Q: What chemical problem does this site pose?

A: The target is a nitroreductase family deazaflavin-dependent oxidoreductase from Nocardioides sp. The site mixes aromatic rings, charged side chains and exposed loop backbone, so a binder must cover greasy surface while satisfying the polar groups it buries. All structures and outcomes here are computed predictions, judged at the interface, and none is measured.

Q: The target sequence is: MGTDSVCYLTTTGRRSGRPHRIEIWFLERGDAVYLFSGGGERSDWVRNLQREPHVDLELPGRPSQRYSASVVKDADDGLRREMDVKYYATDPGEHITEWARDSTVVRLTPLA

The starting nanobody is: EVQLVESGGGLVQAGGSLRLSCVASGITIKGFLMAWYRQPPGNERDWVAAIPDSETRYADSVKGRFTVSRDNAKNTLYLQMNSLEPEDTATYYCWDHDNGIWGQGTLVTVSS

The two are predicted to dock like this:
């Protein structure tokens, strides 16, 4: 998997107030982008965006843009399966991994 | 504060074995998606193996030769590499996907 497989998320550090940039997996659905955390609120980027939900996201081959982030309560199994298929080459008929099933899902929508 | 430190790399002859370790500090890795990547000299970083909690996934090029595992009590991720080939020469990186953190890498050189 080359550079097309990751995006760069920049959140505002909840303690420092400074930009916190990470490399992370992503899934696009229409204009929305979905990010997963198996650690949920144990992940700094999740806690950061819960405090300041305006984030910057750089998708492969595109300039950084501003997005609004929110935690998705009821992400469907289809979305979770798409993530497994994209990154593990899981066949559509196989079970969803524990990580994909149990992850906190964050939805990013572009600010327009 | 969260750090991943790889060790166990070195020079080994073809057909040999090495075991890499990745020790995490500042966070407990249980439940996180952990992965190994490698960067061959002059090439892009390639996925090697992942362990989404208790499950394992492998790149085709290493199946049957490499085994990823974790010891949650020691907060450590492992990569057992057997039947090494010169093509396995690379800097190996530990990645905590859920926190967006990479280790600094450990160099593995496989000589013919």
């Amino acid at each position: 998997m080359g550079t097309d497989s990751v995006c760069y998320l920049t959140t505002t550090g909840r303690r420092s107030g400074r930009p916190h940039r990470i490399e992370i997996w992503f899934l696009e659905r229409g204009d929305a982008v979905y990010l997963f955390s198996g650690g949920g609120e144990r992940s700094d980027w999740v806690r950061n965006l819960q405090r300041e939900p305006h984030v910057d996201l750089e998708l492969p081959g595109r300039p950084s843009q501003r997005y609004s982030a929110s935690v998705v309560k009821d992400a469907d199994d289809g979305l979770r399966r798409e993530m497994d298929v994209k990154y593990y080459a899981t066949d559509p008929g196989e079970h969803i991994t524990e990580w994909a099933r149990d992850s906190t899902v964050v939805r990013l929508t572009p600010l327009a | 504060e969260v750090q991943l430190v790889e060790s166990g790399g070195g020079l080994v002859q073809a057909g040999g074995s090495l075991r890499l370790s990745c020790v995490a500090s500042g966070i407990t890795i249980k439940g996180f998606l952990m992965a190994w990547y490698r960067q061959p000299p002059g090439n892009e970083r390639d996925w090697v193996a992942a362990i989404p909690d208790s499950e394992t996934r492998y790149a085709d090029s290493v199946k049957g030769r490499f085994t990823v595992s974790r010891d949650n009590a020691k907060n450590t991720l492992y990569l057992q590499m057997n039947s090494l080939e010169p093509e396995d020469t690379a800097t190996y990186y530990c990645w905590d996907h859920d926190n967006g953190i990479w280790g600094q890498g450990t160099l593995v050189t496989v000589s013919s």

How are candidates compared?

A: Each adds swaps to the incumbent, the best design so far, and replaces it only if predicted to be better. Numbering is sequential along each chain and follows no antibody scheme.

Q: For p.Gly31Arg with p.Leu33His, both in CDR1, which way does binding move?

A: Sharply downward, in the prediction. Leu33 rests against target Trp25 and Trp99; histidine keeps both and hydrogen-bonds to target Tyr88. Arg31 finds no steady partner, and binder Thr28 and Phe32 lose target Arg42. That loosening of CDR1 may outweigh the gains, including new CDR2 packing on target Glu98.

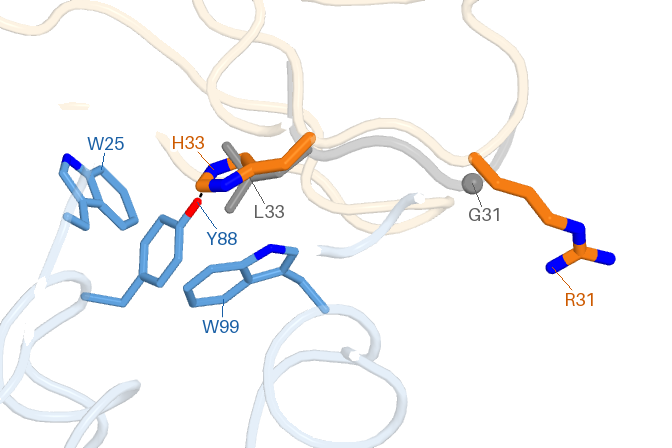
The swaps p.Leu33His and p.Gly31Arg, old side chains gray and new ones orange, with target Trp25, Tyr88 and Trp99 in blue. In every panel, a dashed line is a polar contact in that particular model; a bond that most other predictions lack is treated as absent in the text.

Q: Before I order p.Arg57Ser with p.His97Gly, does the pair hurt binding?

A: Yes, predicted binding suffers badly. In the incumbent, CDR2's Arg57 lies against target Tyr88, while CDR3's His97 touches target Ile24, Trp25 and Trp99 and hydrogen-bonds to the Trp25 backbone. Glycine would remove that ring, but the candidate has no reliable pose to show what follows.

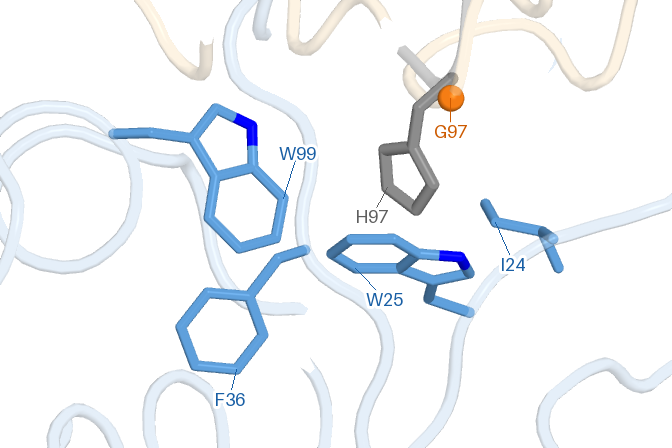
The p.His97Gly swap with target Ile24, Trp25, Phe36 and Trp99.

Q: Does p.Phe32His with p.Asn99Lys help or hurt?

A: It is predicted to hurt greatly. Phe32 covers target Gly39 and Arg42, and CDR3's Asn99 grazes the same stretch. The new contacts are uncertain, though histidine offers a more polar cover and lysine may bring positive charge near that arginine.

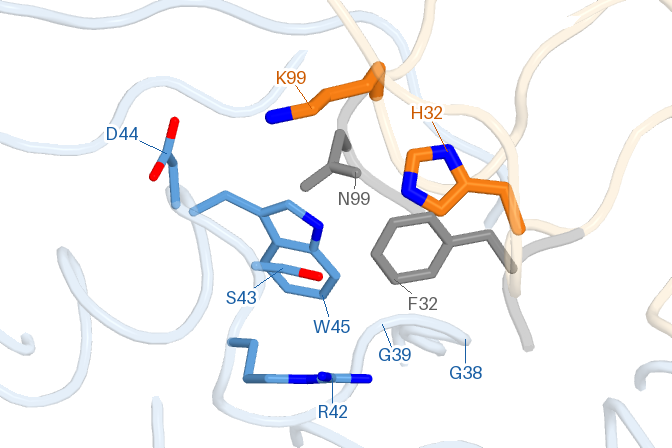
The p.Asn99Lys and p.Phe32His swaps with target Gly39, Arg42 and Asp44.

Q: How does a candidate with p.Leu33Val, p.Asp98Thr and p.Gly100Tyr compare with the incumbent?

A: Its predicted affinity falls far short, and its placement is unclear. CDR3's Asp98 hydrogen-bonds to the target's Gly38 backbone and Trp99, and through its own backbone to target Ser43 and Trp45. Threonine may not sustain that network, valine shortens the reach toward the target tryptophans, and tyrosine adds bulk near target Ile22 and Glu23.

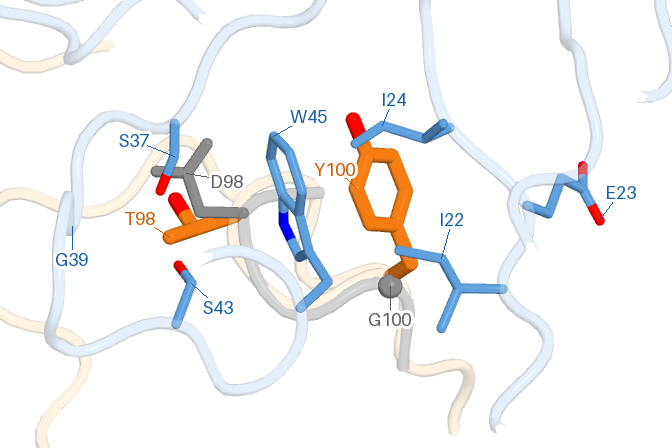
The p.Asp98Thr and p.Gly100Tyr swaps, overlaid on the earlier pose, with target Glu23, Ser37 and Trp45.

Q: Assess whether p.Lys30Trp, p.Ser54Lys and p.His97Met together damage binding.

A: They do; modelled binding suffers severely, with no dependable pose. Ser54 hydrogen-bonds to target Glu98 in the incumbent, and Lys30's backbone to target Arg42. Methionine could pack where His97 does but cannot reproduce the ring's hydrogen bonding, which is one possible cause.

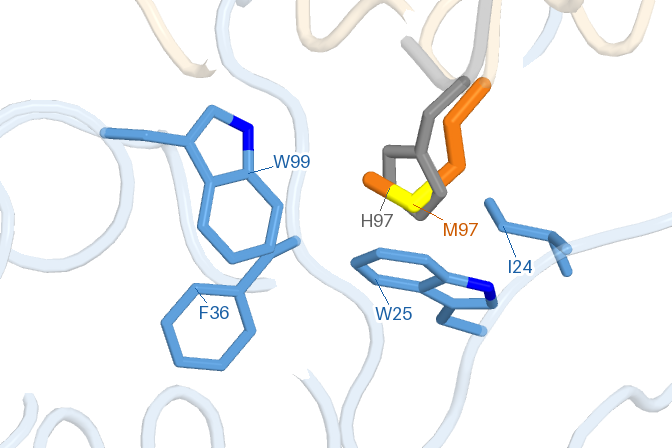
The p.His97Met swap with target Ile24, Trp25 and Trp99.

Q: Would one anticipate weaker binding from p.Thr28Ser, p.Phe32Asn and p.Asn99Ser?

A: Yes, much weaker binding is expected. Position 28 loses its backbone bond to target Arg42, Asn32 trades ring packing for a bond to the target's Gly39 backbone, and Ser99 stays marginal. Binder Asp98 gains bonds around the target's glycine loop but loses target Trp99. New polar contacts apparently fail to repay those given up.

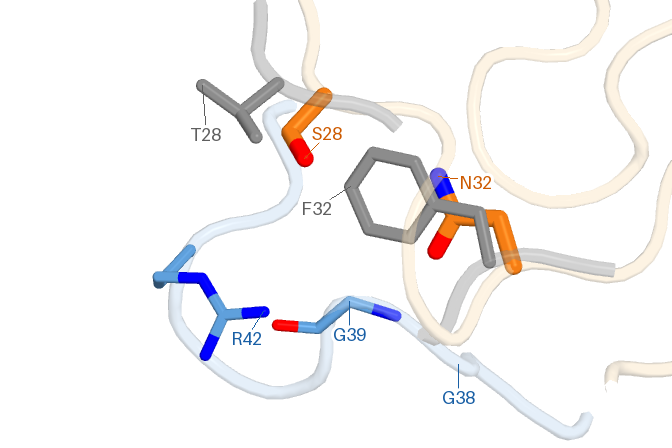
The p.Phe32Asn and p.Thr28Ser swaps with target Gly38, Gly39 and Arg42.

Q: For p.Thr28His with p.Ser54His, what is the direction of any change?

A: Upward: predicted binding improves, and this becomes the incumbent. His28 in CDR1 keeps the backbone bond to target Arg42, and His54 in CDR2 keeps the hydrogen bond to target Glu98. Imidazole is a reasonable partner for a carboxylate, but these unchanged contacts neither explain the gain nor assign it to either swap.

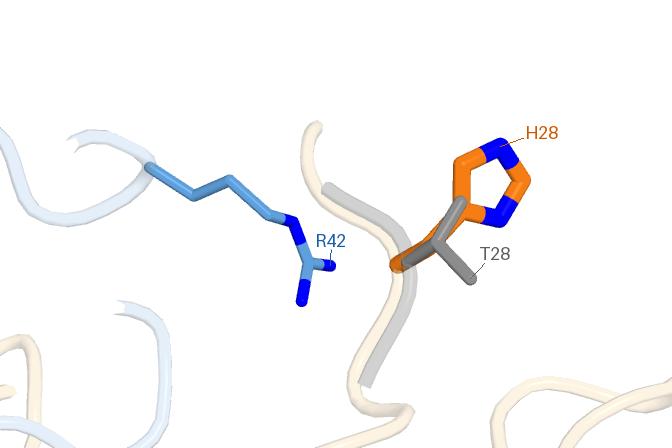
The p.Thr28His swap with target Arg42.

Q: Before p.Gly31Gln, p.Glu55Ser and p.Asp98Leu go on the order sheet, do they hurt?

A: Yes, computed binding drops steeply, leaving no trustworthy arrangement. CDR2's Glu55 hydrogen-bonds to target His95 and lies against target Thr97, which serine may not reach. Leucine at 98 would put hydrocarbon among groups that need polar partners.

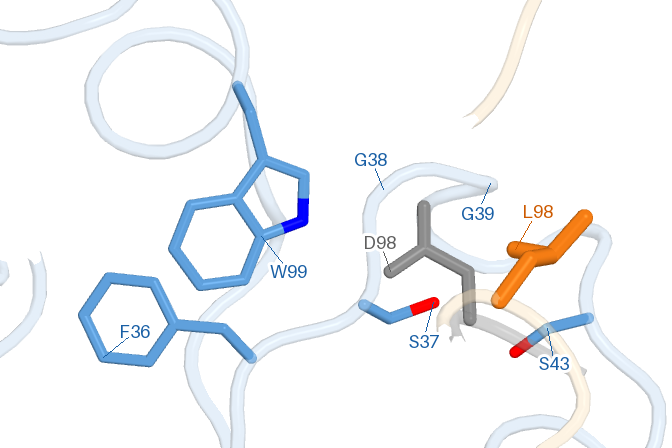
The p.Asp98Leu swap with target Ser37, Gly38 and Trp99.

Q: Does p.Arg57Gly with p.Gly100Trp help or hurt?

A: It hurts heavily, by prediction. Glycine removes the side chain lying on target Tyr88, and tryptophan may crowd target Ile22 and Glu23, which Gly100 only brushes. Without a convincing pose, both ideas remain inferences.

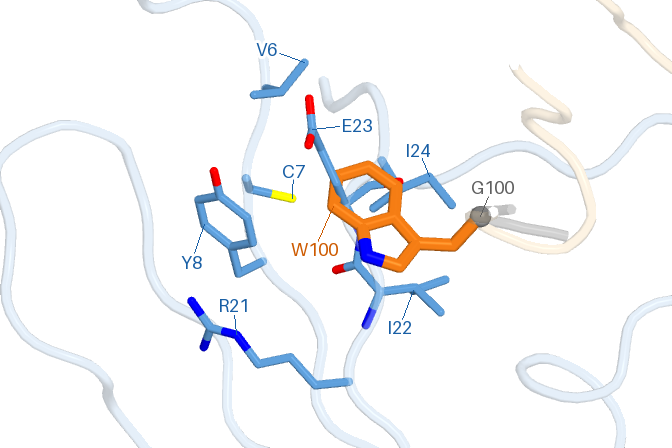
The p.Gly100Trp swap, overlaid on the earlier pose, with target Ile22, Glu23 and Ile24.

Q: How does the CDR2 combination p.Pro52Gly, p.Asp53Glu and p.Arg57Ser compare in affinity?

A: It is predicted to outperform the incumbent, and all three swaps carry forward. Pro52's packing on target Tyr88 and Trp99 gives way to a Gly52 backbone bond to that tyrosine. Ser57 still touches the tyrosine and now bonds to its backbone, while binder Leu33 and Glu55 also engage it. Asp53 sits close to the like-charged target Glu98, whereas Glu53 only skims it.

A more pliable loop with less repulsion may explain the gain, though no swap is isolated. Since p.Arg57Ser also accompanies p.His97Gly, suspicion for that earlier loss shifts toward removing His97.

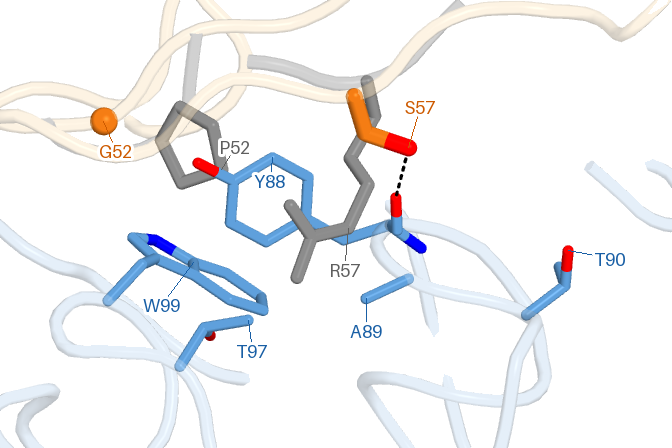
The p.Arg57Ser and p.Pro52Gly swaps with target Tyr88, Ala89 and Trp99.

Q: Assess whether p.Trp95Ser with p.His97Tyr damages binding.

A: It does; predicted binding is far poorer. Both original CDR3 rings press against target Ile24 and Trp25. Serine would give up much of that surface, and tyrosine may not fit histidine's space or bonding geometry. The new contacts cannot be assigned reliably.

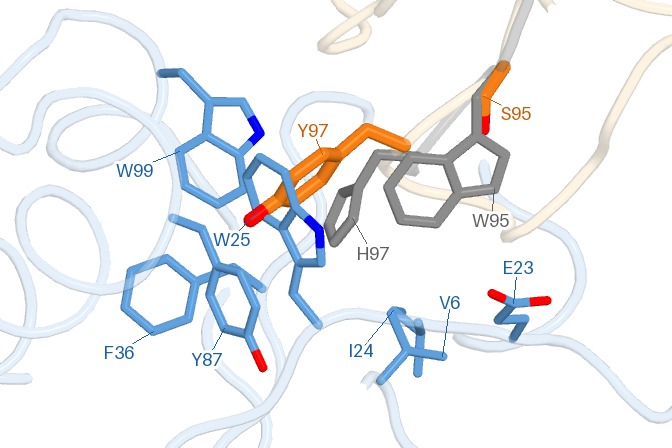
The p.His97Tyr and p.Trp95Ser swaps, overlaid on the earlier pose, with target Ile24, Trp25 and Trp99.

Q: Should I expect p.Lys30Gln, p.Leu33Val and p.Asp98Leu to bind less well?

A: Yes, far weaker binding is expected, with no settled pose. Leu33 now spans target Trp25, Tyr88 and Trp99, perhaps too far for valine, and Leu98 lacks the carboxylate that bonds to target Gly38 and Trp99. Lys30 bonds through its backbone, which glutamine could in principle preserve.

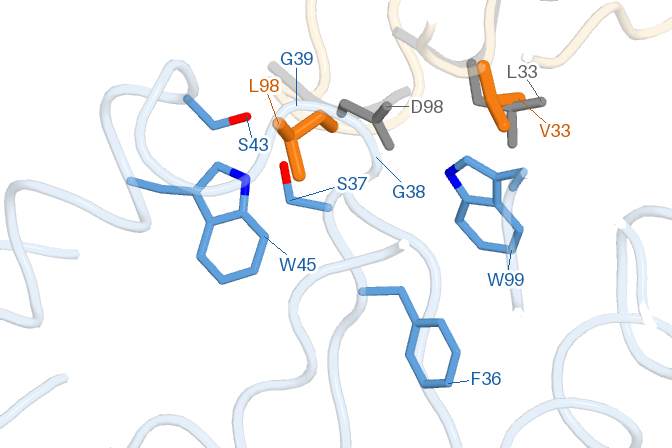
The p.Asp98Leu and p.Leu33Val swaps, overlaid on the earlier pose, with target Gly38, Ser43 and Trp99.

Q: Which way does binding go with p.Glu53Ile and p.Asp98Ile?

A: Downward: modelled binding deteriorates greatly. Glu53 hardly meets the target, so the likelier cause is a branched, nonpolar side chain in Asp98's polar niche beside target Gly38. The candidate's placement is too uncertain to confirm this.

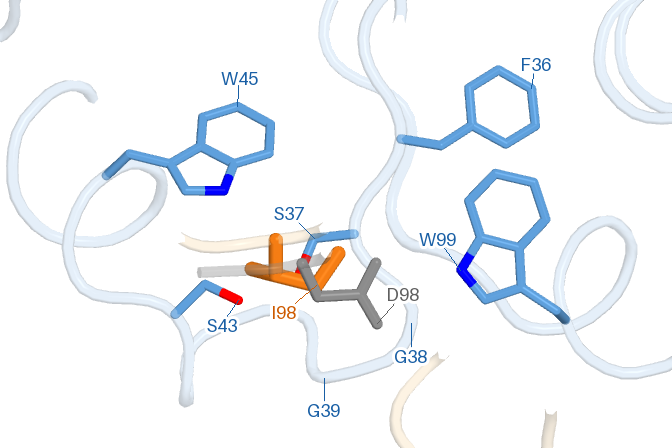
The p.Asp98Ile swap, overlaid on the earlier pose, with target Ser37, Gly38 and Trp99.

Q: If I order p.Gly31Met, p.Phe32Ile and p.Gly52Tyr together, does binding suffer?

A: Yes, severely, in the prediction. Tyr52 keeps the backbone bond to target Tyr88, adds packing on target Glu98, Trp99 and Asp102, and bonds to that aspartate. But Met31 and Ile32 make only glancing contact, binder His28 and Lys30 release target Arg42, and binder Asp98 exchanges its bond to target Trp99 for one to target Gly39. Gains in one loop seem unable to offset disruption in the others.

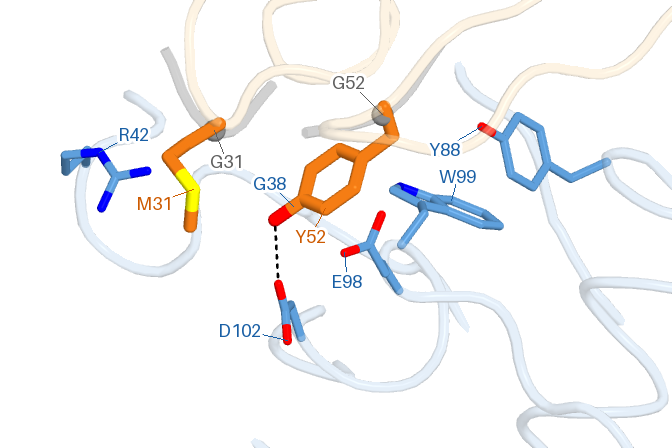
The p.Gly52Tyr and p.Gly31Met swaps with target Arg42, Tyr88, Trp99 and Asp102.

Q: Do p.Gly31His, p.Gly52Ala and p.Asp98Ser help or hurt?

A: They are predicted to hurt badly, and no clear binding mode emerges. Serine is polar but may be too short to bridge target Gly38 and Trp99 as Asp98 does. Replacing the glycines could also restrict the binder's loops near target Gly39 and Tyr88.

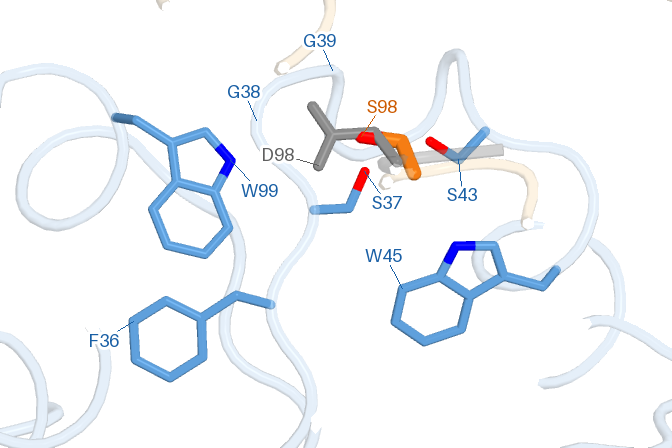
The p.Asp98Ser swap, overlaid on the earlier pose, with target Gly38, Ser43 and Trp99.

Q: How does p.Phe32Leu with p.Ile51Pro measure up to the incumbent?

A: It falls far short in computed affinity. Leucine lacks the flat face that Phe32 lays on target Gly39 and Arg42. Ile51 scarcely reaches target Tyr88, but proline removes a backbone hydrogen-bond donor and could distort CDR2. The resulting contacts are unresolved.

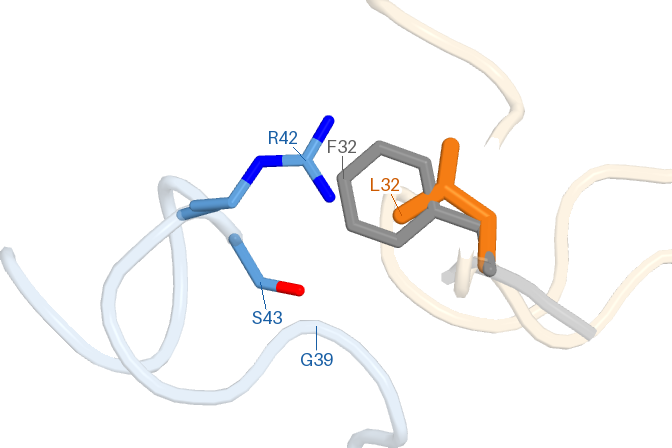
The p.Phe32Leu swap, overlaid on the earlier pose, with target Gly39, Arg42 and Ser43.

Q: Assess whether p.Phe32Asp, p.Leu33Ile and p.Trp95Pro damage binding.

A: They do; predicted binding falls sharply, without a credible pose. Aspartate might attract target Arg42, but it sacrifices the ring lying there. Isoleucine changes the shape facing the target's aromatics, and proline removes the indole against target Ile24 and Trp25. Any of these could contribute.

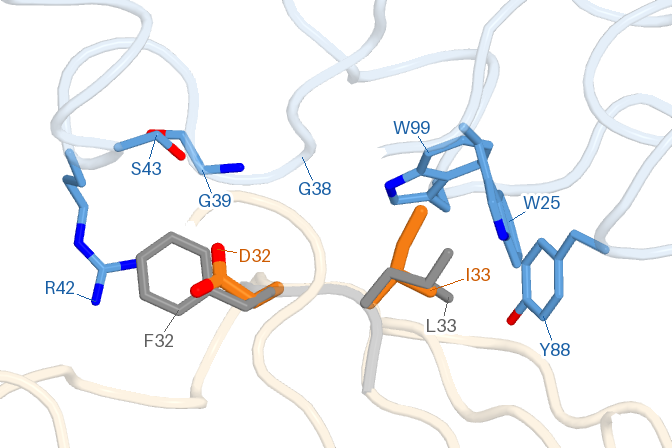
The p.Leu33Ile and p.Phe32Asp swaps, overlaid on the earlier pose, with target Trp25, Arg42 and Tyr88.

Q: Would one anticipate poorer binding with p.Lys30Tyr, p.Leu33Phe and p.Trp95Arg?

A: Yes, much poorer binding is expected. Phenylalanine may overfill Leu33's space among the target's rings, and arginine would put charge against target Ile24 and Trp25. With the placement in doubt, the fate of position 30's backbone bond is unknown.

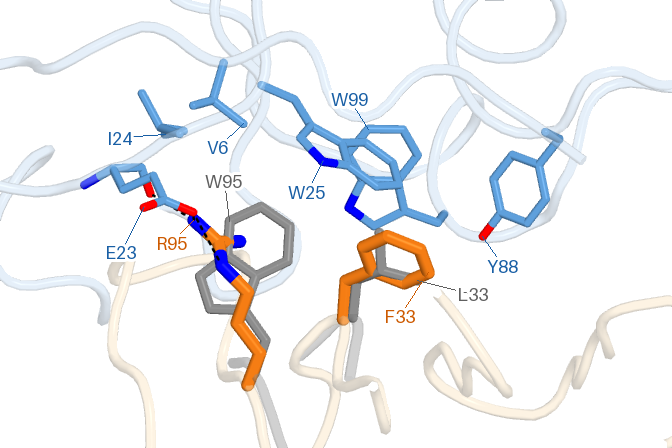
The p.Leu33Phe and p.Trp95Arg swaps with target Ile24, Trp25, Tyr88 and Trp99.

Q: Which design comes out best overall?

A: The one carrying p.Thr28His, p.Pro52Gly, p.Asp53Glu, p.Ser54His and p.Arg57Ser. It is predicted to bind better than the start, with moderate confidence in its interface.

Its sequence is: EVQLVESGGGLVQAGGSLRLSCVASGIHIKGFLMAWYRQPPGNERDWVAAIGEHETSYADSVKGRFTVSRDNAKNTLYLQMNSLEPEDTATYYCWDHDNGIWGQGTLVTVSS

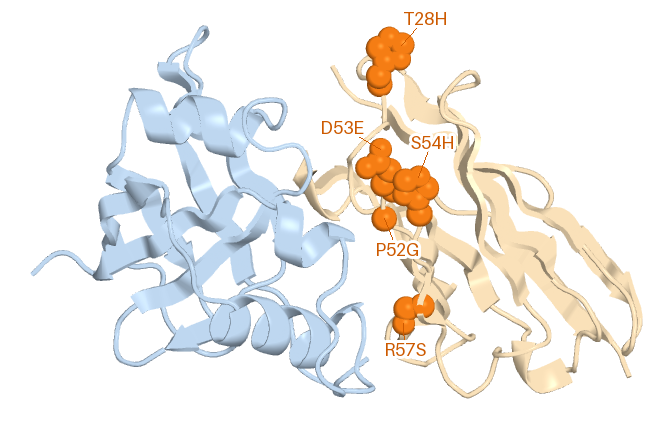
The final complex, target pale blue and binder pale orange, with side chains that differ from the start as orange spheres.

Q: What does this target want from a binder?

A: The predictions favor Leu33, Trp95 and His97 fitted against the aromatic patch around target Trp25, with the histidine also bonding to backbone. They favor a small carboxylate at binder position 98, bridging target Gly38 and Trp99, and a flat, nonpolar ring at 32 over target Gly39 and Arg42, with binder positions 28 and 30 holding that arginine through backbone. Framework Arg45 and Trp102 meet target Glu23, though neither is tested.

In CDR2, they favor small residues at 52 and 57 that hydrogen-bond to target Tyr88, histidine at 54 for target Glu98, and glutamate at 55 for target His95, with position 53's charge held back from that target glutamate.

They disfavor bulk at binder Gly31 and Gly100, nonpolar or small hydroxyl replacements for Asp98, and new contacts bought by loosening CDR1. Because every candidate combines swaps, these preferences are inferred from combinations and remain unproven for any single position.